Scientist: The target is 2-hydroxychromene-2-carboxylate isomerase from Gammaproteobacteria, and the binder is a nanobody, numbered sequentially along its chain.

The target sequence is MTSSIPKIIHYFDYKSPYAYLAQEEVFRLHVDTGQNVEWLPHTLDIPSFLGAAELDASGNDLIQTRNAHQWRRVKYSYMDCRREANRRGLTLRGPRKIFDSSVAHIGFLYAKQHGDFKNYHQLVFEQFWQRKLDIEDPTAIQSALQQSGIDANGFVKYLSRNGPDELRQIQQHAEASGVFGVPSYLIGDELFWGGEHIGHIRELSGLKPSGLELPGLKPPGLEQ

The starting nanobody is DVQLVESGGGLVQAGGSLRLSCAASGFSLTIYPMYWGRQAPGKGREWVSGIRAITGKTAYASSVKGRFTISRDNAKNTLYLQMNNLKPEDTALYYCARKKPGTDLYSREYYWGQGTQVTVSS

A model of the two together, with the target as the first chain:
């Protein structure tokens, strides 16, 4: 059970359905490696439809930028993720717009600094994919922190001051290390992209397979 | 209390420019998405532009893209709309908005300002 490999850096994004599906196995990996996983958010820069998946007052789409091929791949990705979620009894309801997950990610960094982030991490993923949490709303994220047993009184100040810079530095380091999508895993200099690699990472750590099969890699943009 | 106060409107000739301001109080505009909307005579409200919290990424209605620029000044807690190459069709009451907190994730309830009139002469 003892691992001698470098710390496993796990990059996630709350708006990624594949990262949502991977979270259980990543927590299992963390326990099984003797606490050898480090979680860092990576906010995907998916072509933004600020207001595009959100209709105007007359019900008109604001922006349509995907071609037919991109739409077919997006549809397949959601169908594939939904099949896996259904097999496990999880809810996965695709959002009606592309959310900016940065506020929720700063909430994660706050949680990590002020206690055990596990409850917050699980709550935000679950409620977002049930369409119950506006991950762009600072008040909603503060409430999620409080519900997770974290003193959230300092969150709004952190969000308006140090939080954005800390998130930006994490983004820059991830990109410099080659991270372009999530879920991903960085071990020393070696990058793994996609949940299907957890079995190999367990082998590198001297562990047995977990038995959980995760969906494979998708190109950037297919997660939304 | 959330309060939004628009200014900078006026009369301008077609092809001209105006810069609208929206002074926000009761919250930090850097941590909330912010929007500009307009209402032309005889028409309903129309979304014009938005800026995301934190990242500051922007989006525009197709009718104004390339001519209008949304921005913010964090130190002044003020949202701006730079409007270039104005057309008579841009004549409207312009107002800024922030989404109200609520239980419905996709709620269309917003705090709105009183608006500032922009009139573009042909």
């Amino acid at each position: 059970m003892t691992s001698s490999i470098p710390k496993i850096i796990h990059y996630f994004d709350y708006k990624s359905p594949y990262a949502y599906l991977a979270q259980e196995e990543v927590f299992r990996l963390h326990v099984d490696t003797g606490q050898n996983v480090e979680w860092l958010p990576h906010t995907l820069d998916i072509p933004s439809f600020l207001g595009a998946a959100e209709l105007d007052a007359s019900g008109n789409d604001l922006i349509q930028t995907r071609n037919a091929h991109q739409w077919r791949r997006v549809k397949y990705s959601y169908m594939d993720c939904r099949r896996e979620a259904n097999r496990r009894g999880l809810t996965l309801r695709g959002p009606r717009k592309i959310f900016d997950s940065s506020v929720a990610h700063i909430g994660f960094l706050y949680a990590k600094q002020h206690g055990d982030f596990k409850n917050y991490h699980q709550l935000v993923f679950e409620q977002f994919w049930q369409r119950k949490l506006d991950i762009e709303d600072p008040t909603a994220i503060q409430s999620a922190l409080q519900q997770s047993g974290i003193d959230a009184n300092g969150f709004v100040k952190y969000l308006s001051r140090n939080g954005p810079d800390e998130l930006r530095q994490i983004q820059q380091h991830a990109e410099a290390s080659g991270v372009f999508g999530v879920p991903s895993y960085l071990i020393g200099d070696e990058l793994f992209w996609g949940g299907e690699h957890i079995g190999h990472i367990r082998e590198l750590s001297g562990l047995k397979p977990s038995g959980l099969e995760l969906p494979g890699l998708k190109p950037p943009g297919l997660e939304q | 209390d959330v309060q939004l106060v628009e200014s900078g409107g006026g009369l301008v000739q077609a092809g001209g420019s105006l810069r609208l301001s929206c002074a926000a109080s009761g919250f930090s505009l850097t941590i909330y998405p912010m929007y500009w909307g307009r209402q032309a005579p005889g028409k309903g409200r129309e979304w014009v532009s938005g800026i995301r919290a934190i990242t500051g990424k922007t989006a525009y209605a197709s009718s104004v893209k390339g001519r209008f620029t949304i921005s913010r000044d964090n130190a002044k807690n003020t949202l701006y709309l730079q409007m270039n190459n104005l057309k008579p069709e841009d004549t409207a009451l312009y107002y800024c908005a922030r989404k109200k907190p609520g239980t419905d994730l996709y709620s269309r309830e917003y705090y709105w300002g009183q608006g500032t009139q922009v009139t573009v002469s042909s």

What is the site like?

Colleague: It combines a largely nonpolar helical patch, including target V103, I106 and L159, with loops carrying F99 and charged residues such as D100 and D134. All structures and outcomes here are computed, with nothing measured in a lab.

Scientist: What does R52Y do in the binder's CDR2?

Colleague: Computed binding stays about level, so the start remains the working design. Arginine forms a salt bridge with target E136, hydrogen-bonds to the I98 backbone and rests against D100. Tyrosine lies against I46, F49 and D100 in a shifted pose, where binder W47 and Y106 also gain contacts. The new packing may offset the lost polar bonds.

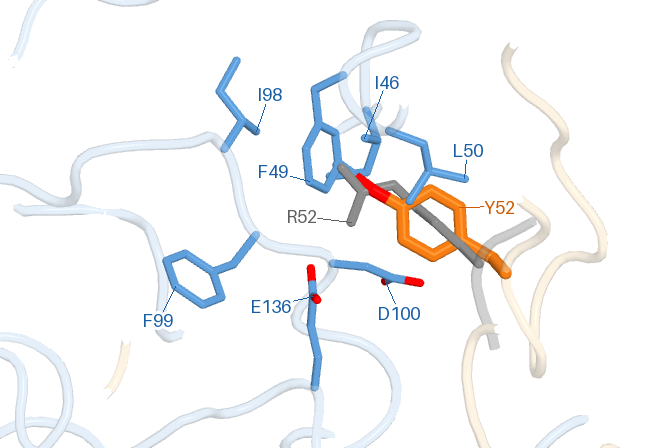
R52Y is shown with the old side chain gray, the new one orange and target residues blue, including I46, F49, D100 and E136. Throughout, dashed lines are the polar contacts of just the one model drawn; the text goes by what most predictions agree on, which may be fewer bonds.

Scientist: And D104G, in CDR3?

Colleague: The modelled interaction gets stronger, and this becomes the working design. Aspartate has no steady partner, glycine only grazes target D134, and binder Y32 and R52 lose hydrogen bonds, so the contacts don't explain the gain. Removing negative charge near an acidic surface might help.

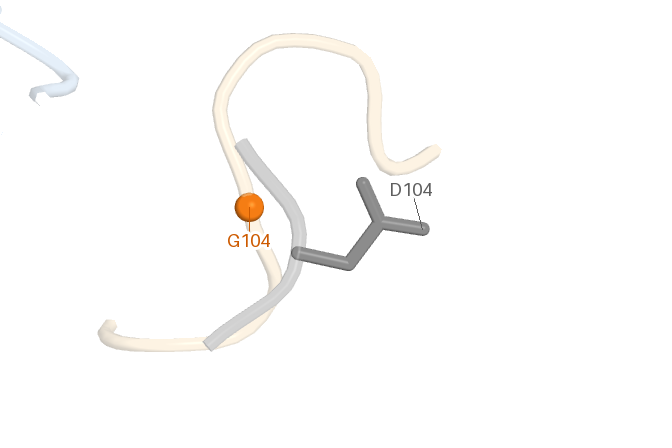
D104G is shown with no target residue near enough to draw.

Scientist: How does I54F fare in CDR2?

Colleague: It is a far poorer predicted binder. Isoleucine nestles among target S102, V103, I106, L159 and P164, whereas the variant cannot be placed reliably. The patch probably needs a particular shape as well as a nonpolar group.

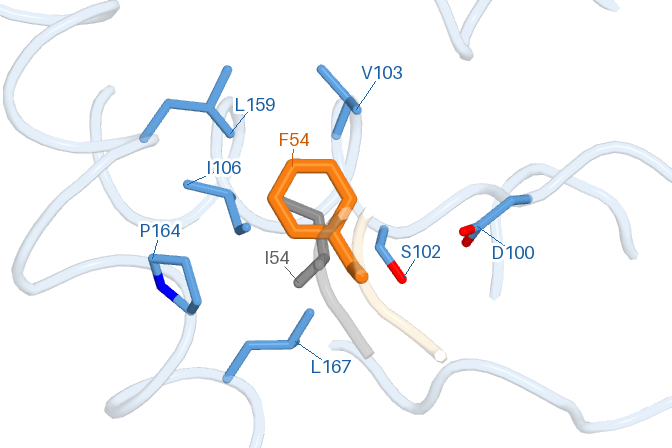
I54F is shown with target residues including V103, I106, L159 and P164.

Scientist: What about A59S, also in CDR2?

Colleague: Computed binding goes down. Alanine's methyl group sits against target L50, and with serine the pose is uncertain. A hydroxyl may be a poor match for that greasy neighbour.

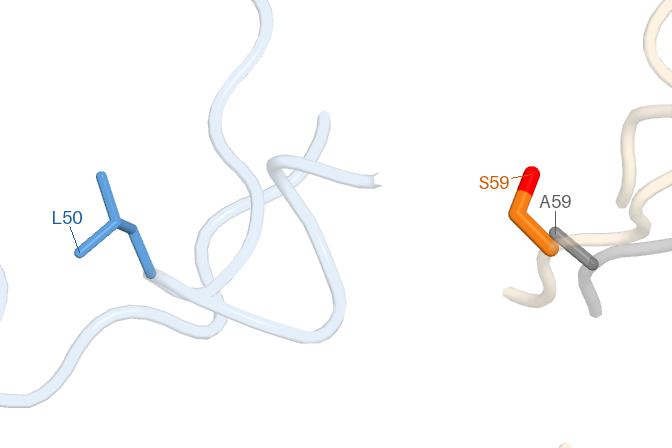
A59S appears beside target L50.

Scientist: What happens with G50S in the same loop?

Colleague: The modelled interaction gets much weaker. Binder G50 just brushes target L50, and serine gives no dependable complex. There may be little room for a side chain here.

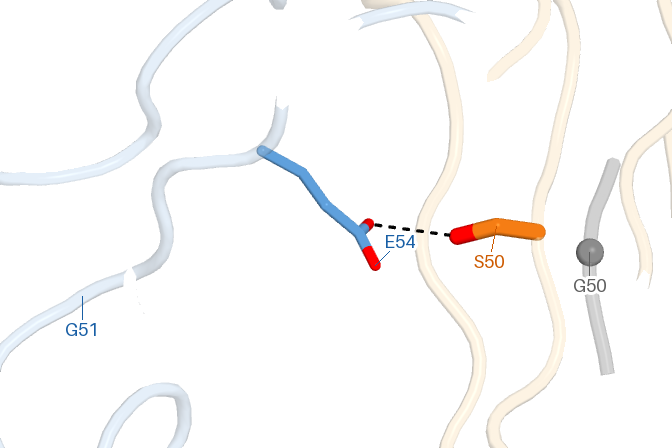
G50S is drawn with target G51 and E54.

Scientist: And I31Y, in CDR1?

Colleague: Computed binding drops sharply. Isoleucine lies against target P138, L159 and S160, while the tyrosine variant has no clear placement. Its ring is plausibly too bulky for that spot.

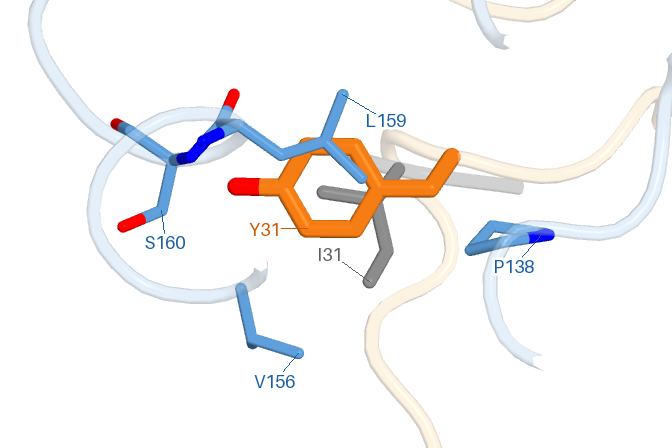
I31Y appears with target P138, V156, L159 and S160.

Scientist: What does the round with G102N in CDR3 show?

Colleague: The modelled interaction is essentially unchanged, so glycine stays. A glancing contact with target D137 becomes a hydrogen bond from the binder's backbone, and binder P101 meets target T139, but these additions bring no clear benefit.

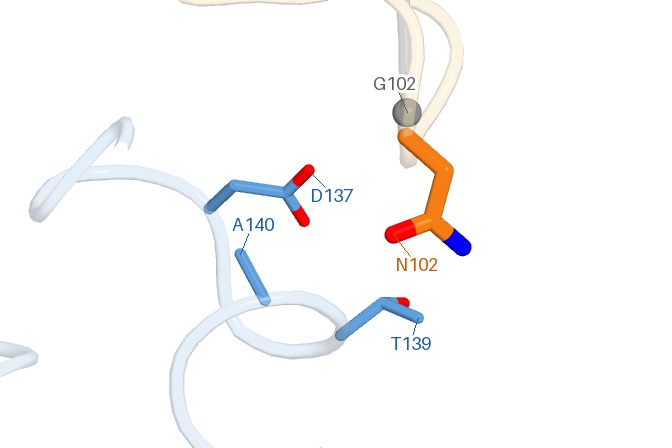
G102N is shown near target D137, T139 and A140.

Scientist: How about L105K, further along CDR3?

Colleague: That makes a much poorer predicted binder. Leucine covers target F99 and the stretch from R131 to D134. With lysine no trustworthy pose emerges, perhaps because burying a charge beside F99, R131 and K132 is costly.

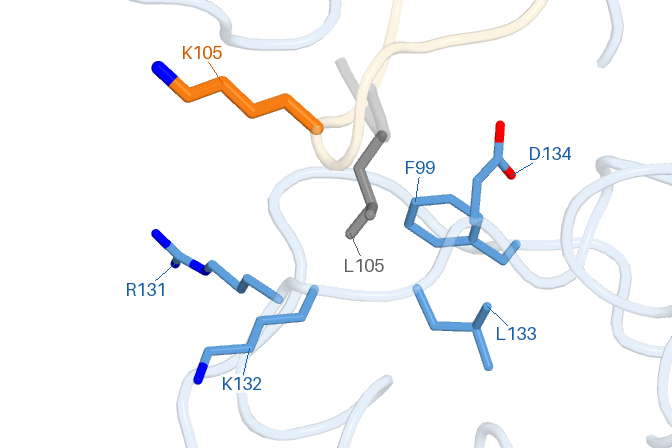
L105K is laid onto the earlier design's pose, with target F99 and R131 to D134.

Scientist: And the CDR3 substitution R108Y?

Colleague: The modelled interaction weakens. Arginine hydrogen-bonds to the backbone of target L55, while tyrosine leans on target D56 and A57. The pose shifts, bringing binder Y106 against target P95 but parting binder A59 from target L50. The new packing apparently fails to repay those losses.

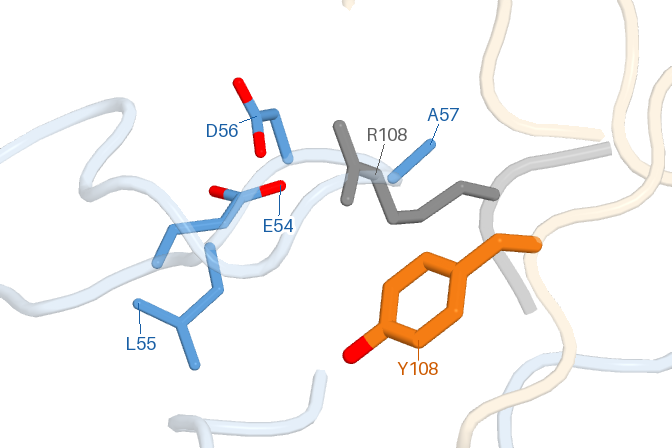
R108Y is drawn with target E54, L55, D56 and A57.

Scientist: What comes of Y106E in that loop?

Colleague: Computed binding falls steeply. Tyrosine presses against target R96 and F99 and hydrogen-bonds to the R96 backbone. Glutamate leaves the pose unresolved, and probably cannot reproduce either the ring's packing or its hydroxyl's bond.

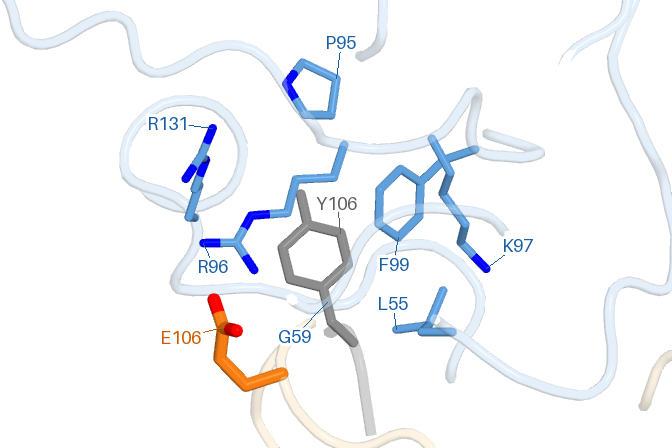
Y106E is laid onto the earlier design's pose, with target residues including R96, F99 and R131.

Scientist: Back in CDR2, what does I54P do?

Colleague: The modelled interaction becomes far weaker. Isoleucine's fit around target V103, I106 and L159 gives way to an uncertain pose. Proline may fill the patch poorly or distort the loop, and together with phenylalanine it suggests that shape matters here.

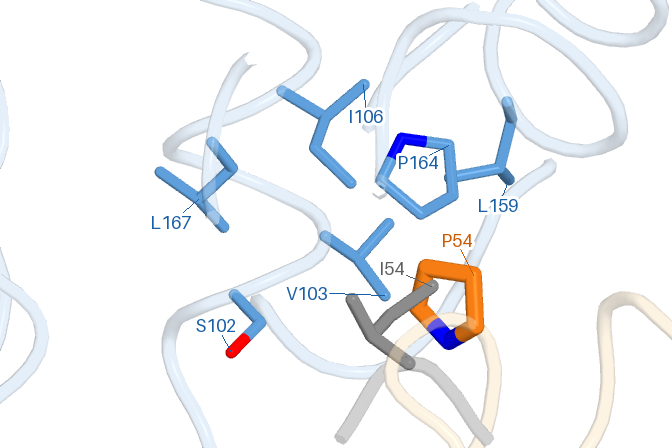
I54P appears with target residues including V103, I106 and L159.

Scientist: And Y106F, in CDR3?

Colleague: It is a far poorer predicted binder, with no reliable placement. Phenylalanine retains the ring that meets target R96 and F99 and lacks only the hydroxyl. That points to the hydroxyl as important, probably through the bond to the R96 backbone.

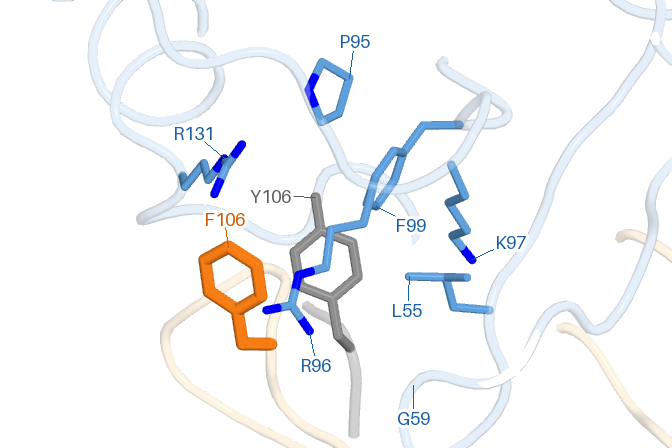
Y106F is shown with target residues including P95, R96 and F99.

Scientist: How does R52L fare in CDR2?

Colleague: Computed binding goes down a long way. In the working design arginine rests on target L50 and D100, and leucine yields no convincing complex. Since tyrosine is tolerated in the starting design, the position may need a long side chain with a polar tip.

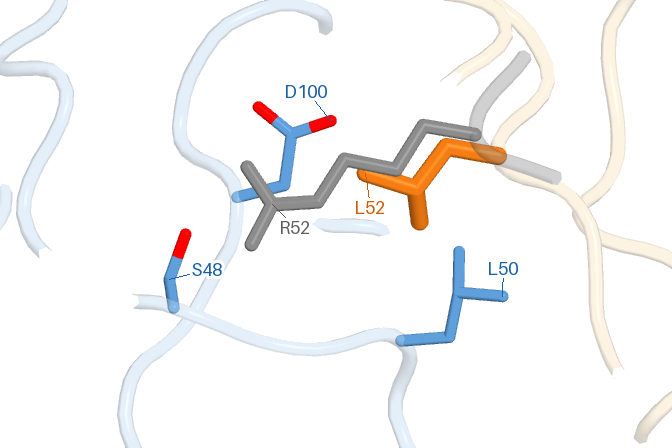
R52L is drawn with target S48, L50 and D100.

Scientist: What about Y110M, in CDR3?

Colleague: Computed binding holds about steady, and the substitution is not carried forward. Tyrosine hydrogen-bonds to the backbone of target A52 and touches A53, while methionine has no lasting contact. Those interactions seem to contribute little.

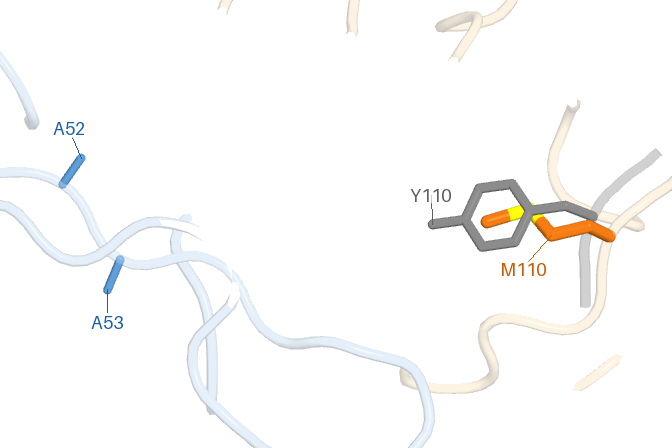
Y110M appears beside target A52 and A53.

Scientist: What does the round with I31L in CDR1 give?

Colleague: A poorer predicted binder. Leucine keeps isoleucine's contacts with target L159 and S160 but loses P138, and the pose moves. The cost is smaller than with tyrosine, suggesting that both size and branching count.

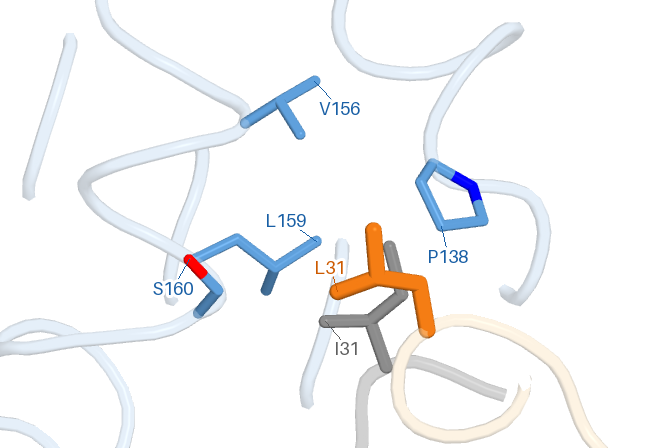
I31L is shown with target P138, V156, L159 and S160.

Scientist: And L105P, in CDR3?

Colleague: The modelled interaction gets much stronger, and proline joins G104 in the working design. It keeps leucine's contacts with target F99, K132, L133 and D134, while binder Y106 takes over the one with R131. Unlike lysine, proline is compact and uncharged, and it may also hold the loop in a suitable shape.

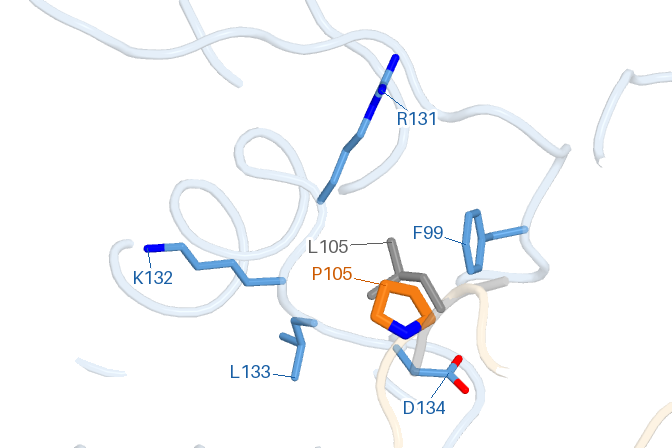
L105P is drawn with target F99 and R131 to D134.

Scientist: What happens with S28I in CDR1?

Colleague: Computed binding goes up, and the substitution is kept. Serine has no stable contact, whereas isoleucine reaches target S160. That added packing may explain the gain, although binder W47 loses touch with target L55.

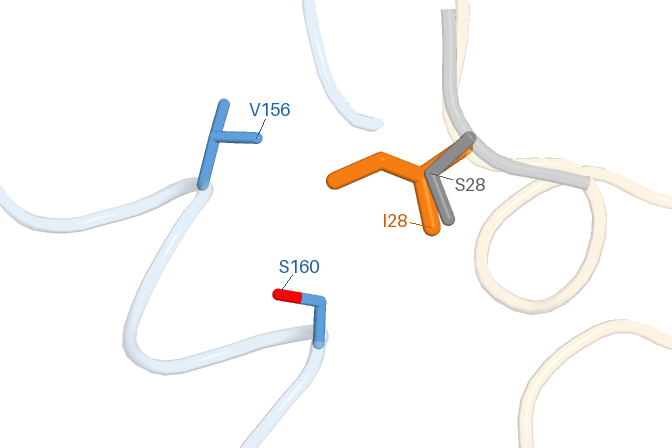
S28I appears with target V156 and S160.

Scientist: Which design ranks highest overall?

Colleague: The one carrying S28I/D104G/L105P, a far better predicted binder than the start, with a confidently modelled interface.

Its sequence is DVQLVESGGGLVQAGGSLRLSCAASGFILTIYPMYWGRQAPGKGREWVSGIRAITGKTAYASSVKGRFTISRDNAKNTLYLQMNNLKPEDTALYYCARKKPGTGPYSREYYWGQGTQVTVSS

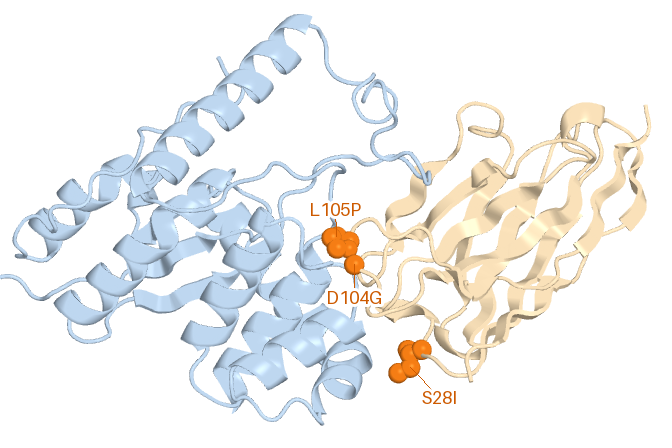
The whole final complex shows the target in pale blue and the binder in pale orange, with side chains that differ from the start as orange spheres.

Scientist: So what does this target want from a binder?

Colleague: The predictions favor closely fitting aliphatic side chains on the helical patch: binder I54 among target V103, I106 and L159, binder I31 against target P138 and L159, and binder I28 beside target S160. Around target F99, they favor a CDR3 with glycine at 104, proline at 105 and tyrosine at 106, hydroxyl included. Elsewhere on the binder, they favor small G50 and A59, arginine at 108 and a long, polar-tipped residue at 52. Positions 102 and 110 tolerate the substitutions tried.

They disfavor aromatic rings or altered shapes at binder 31 and 54, serine at 50 or 59, leucine at 52, lysine at 105, and glutamate or phenylalanine at 106.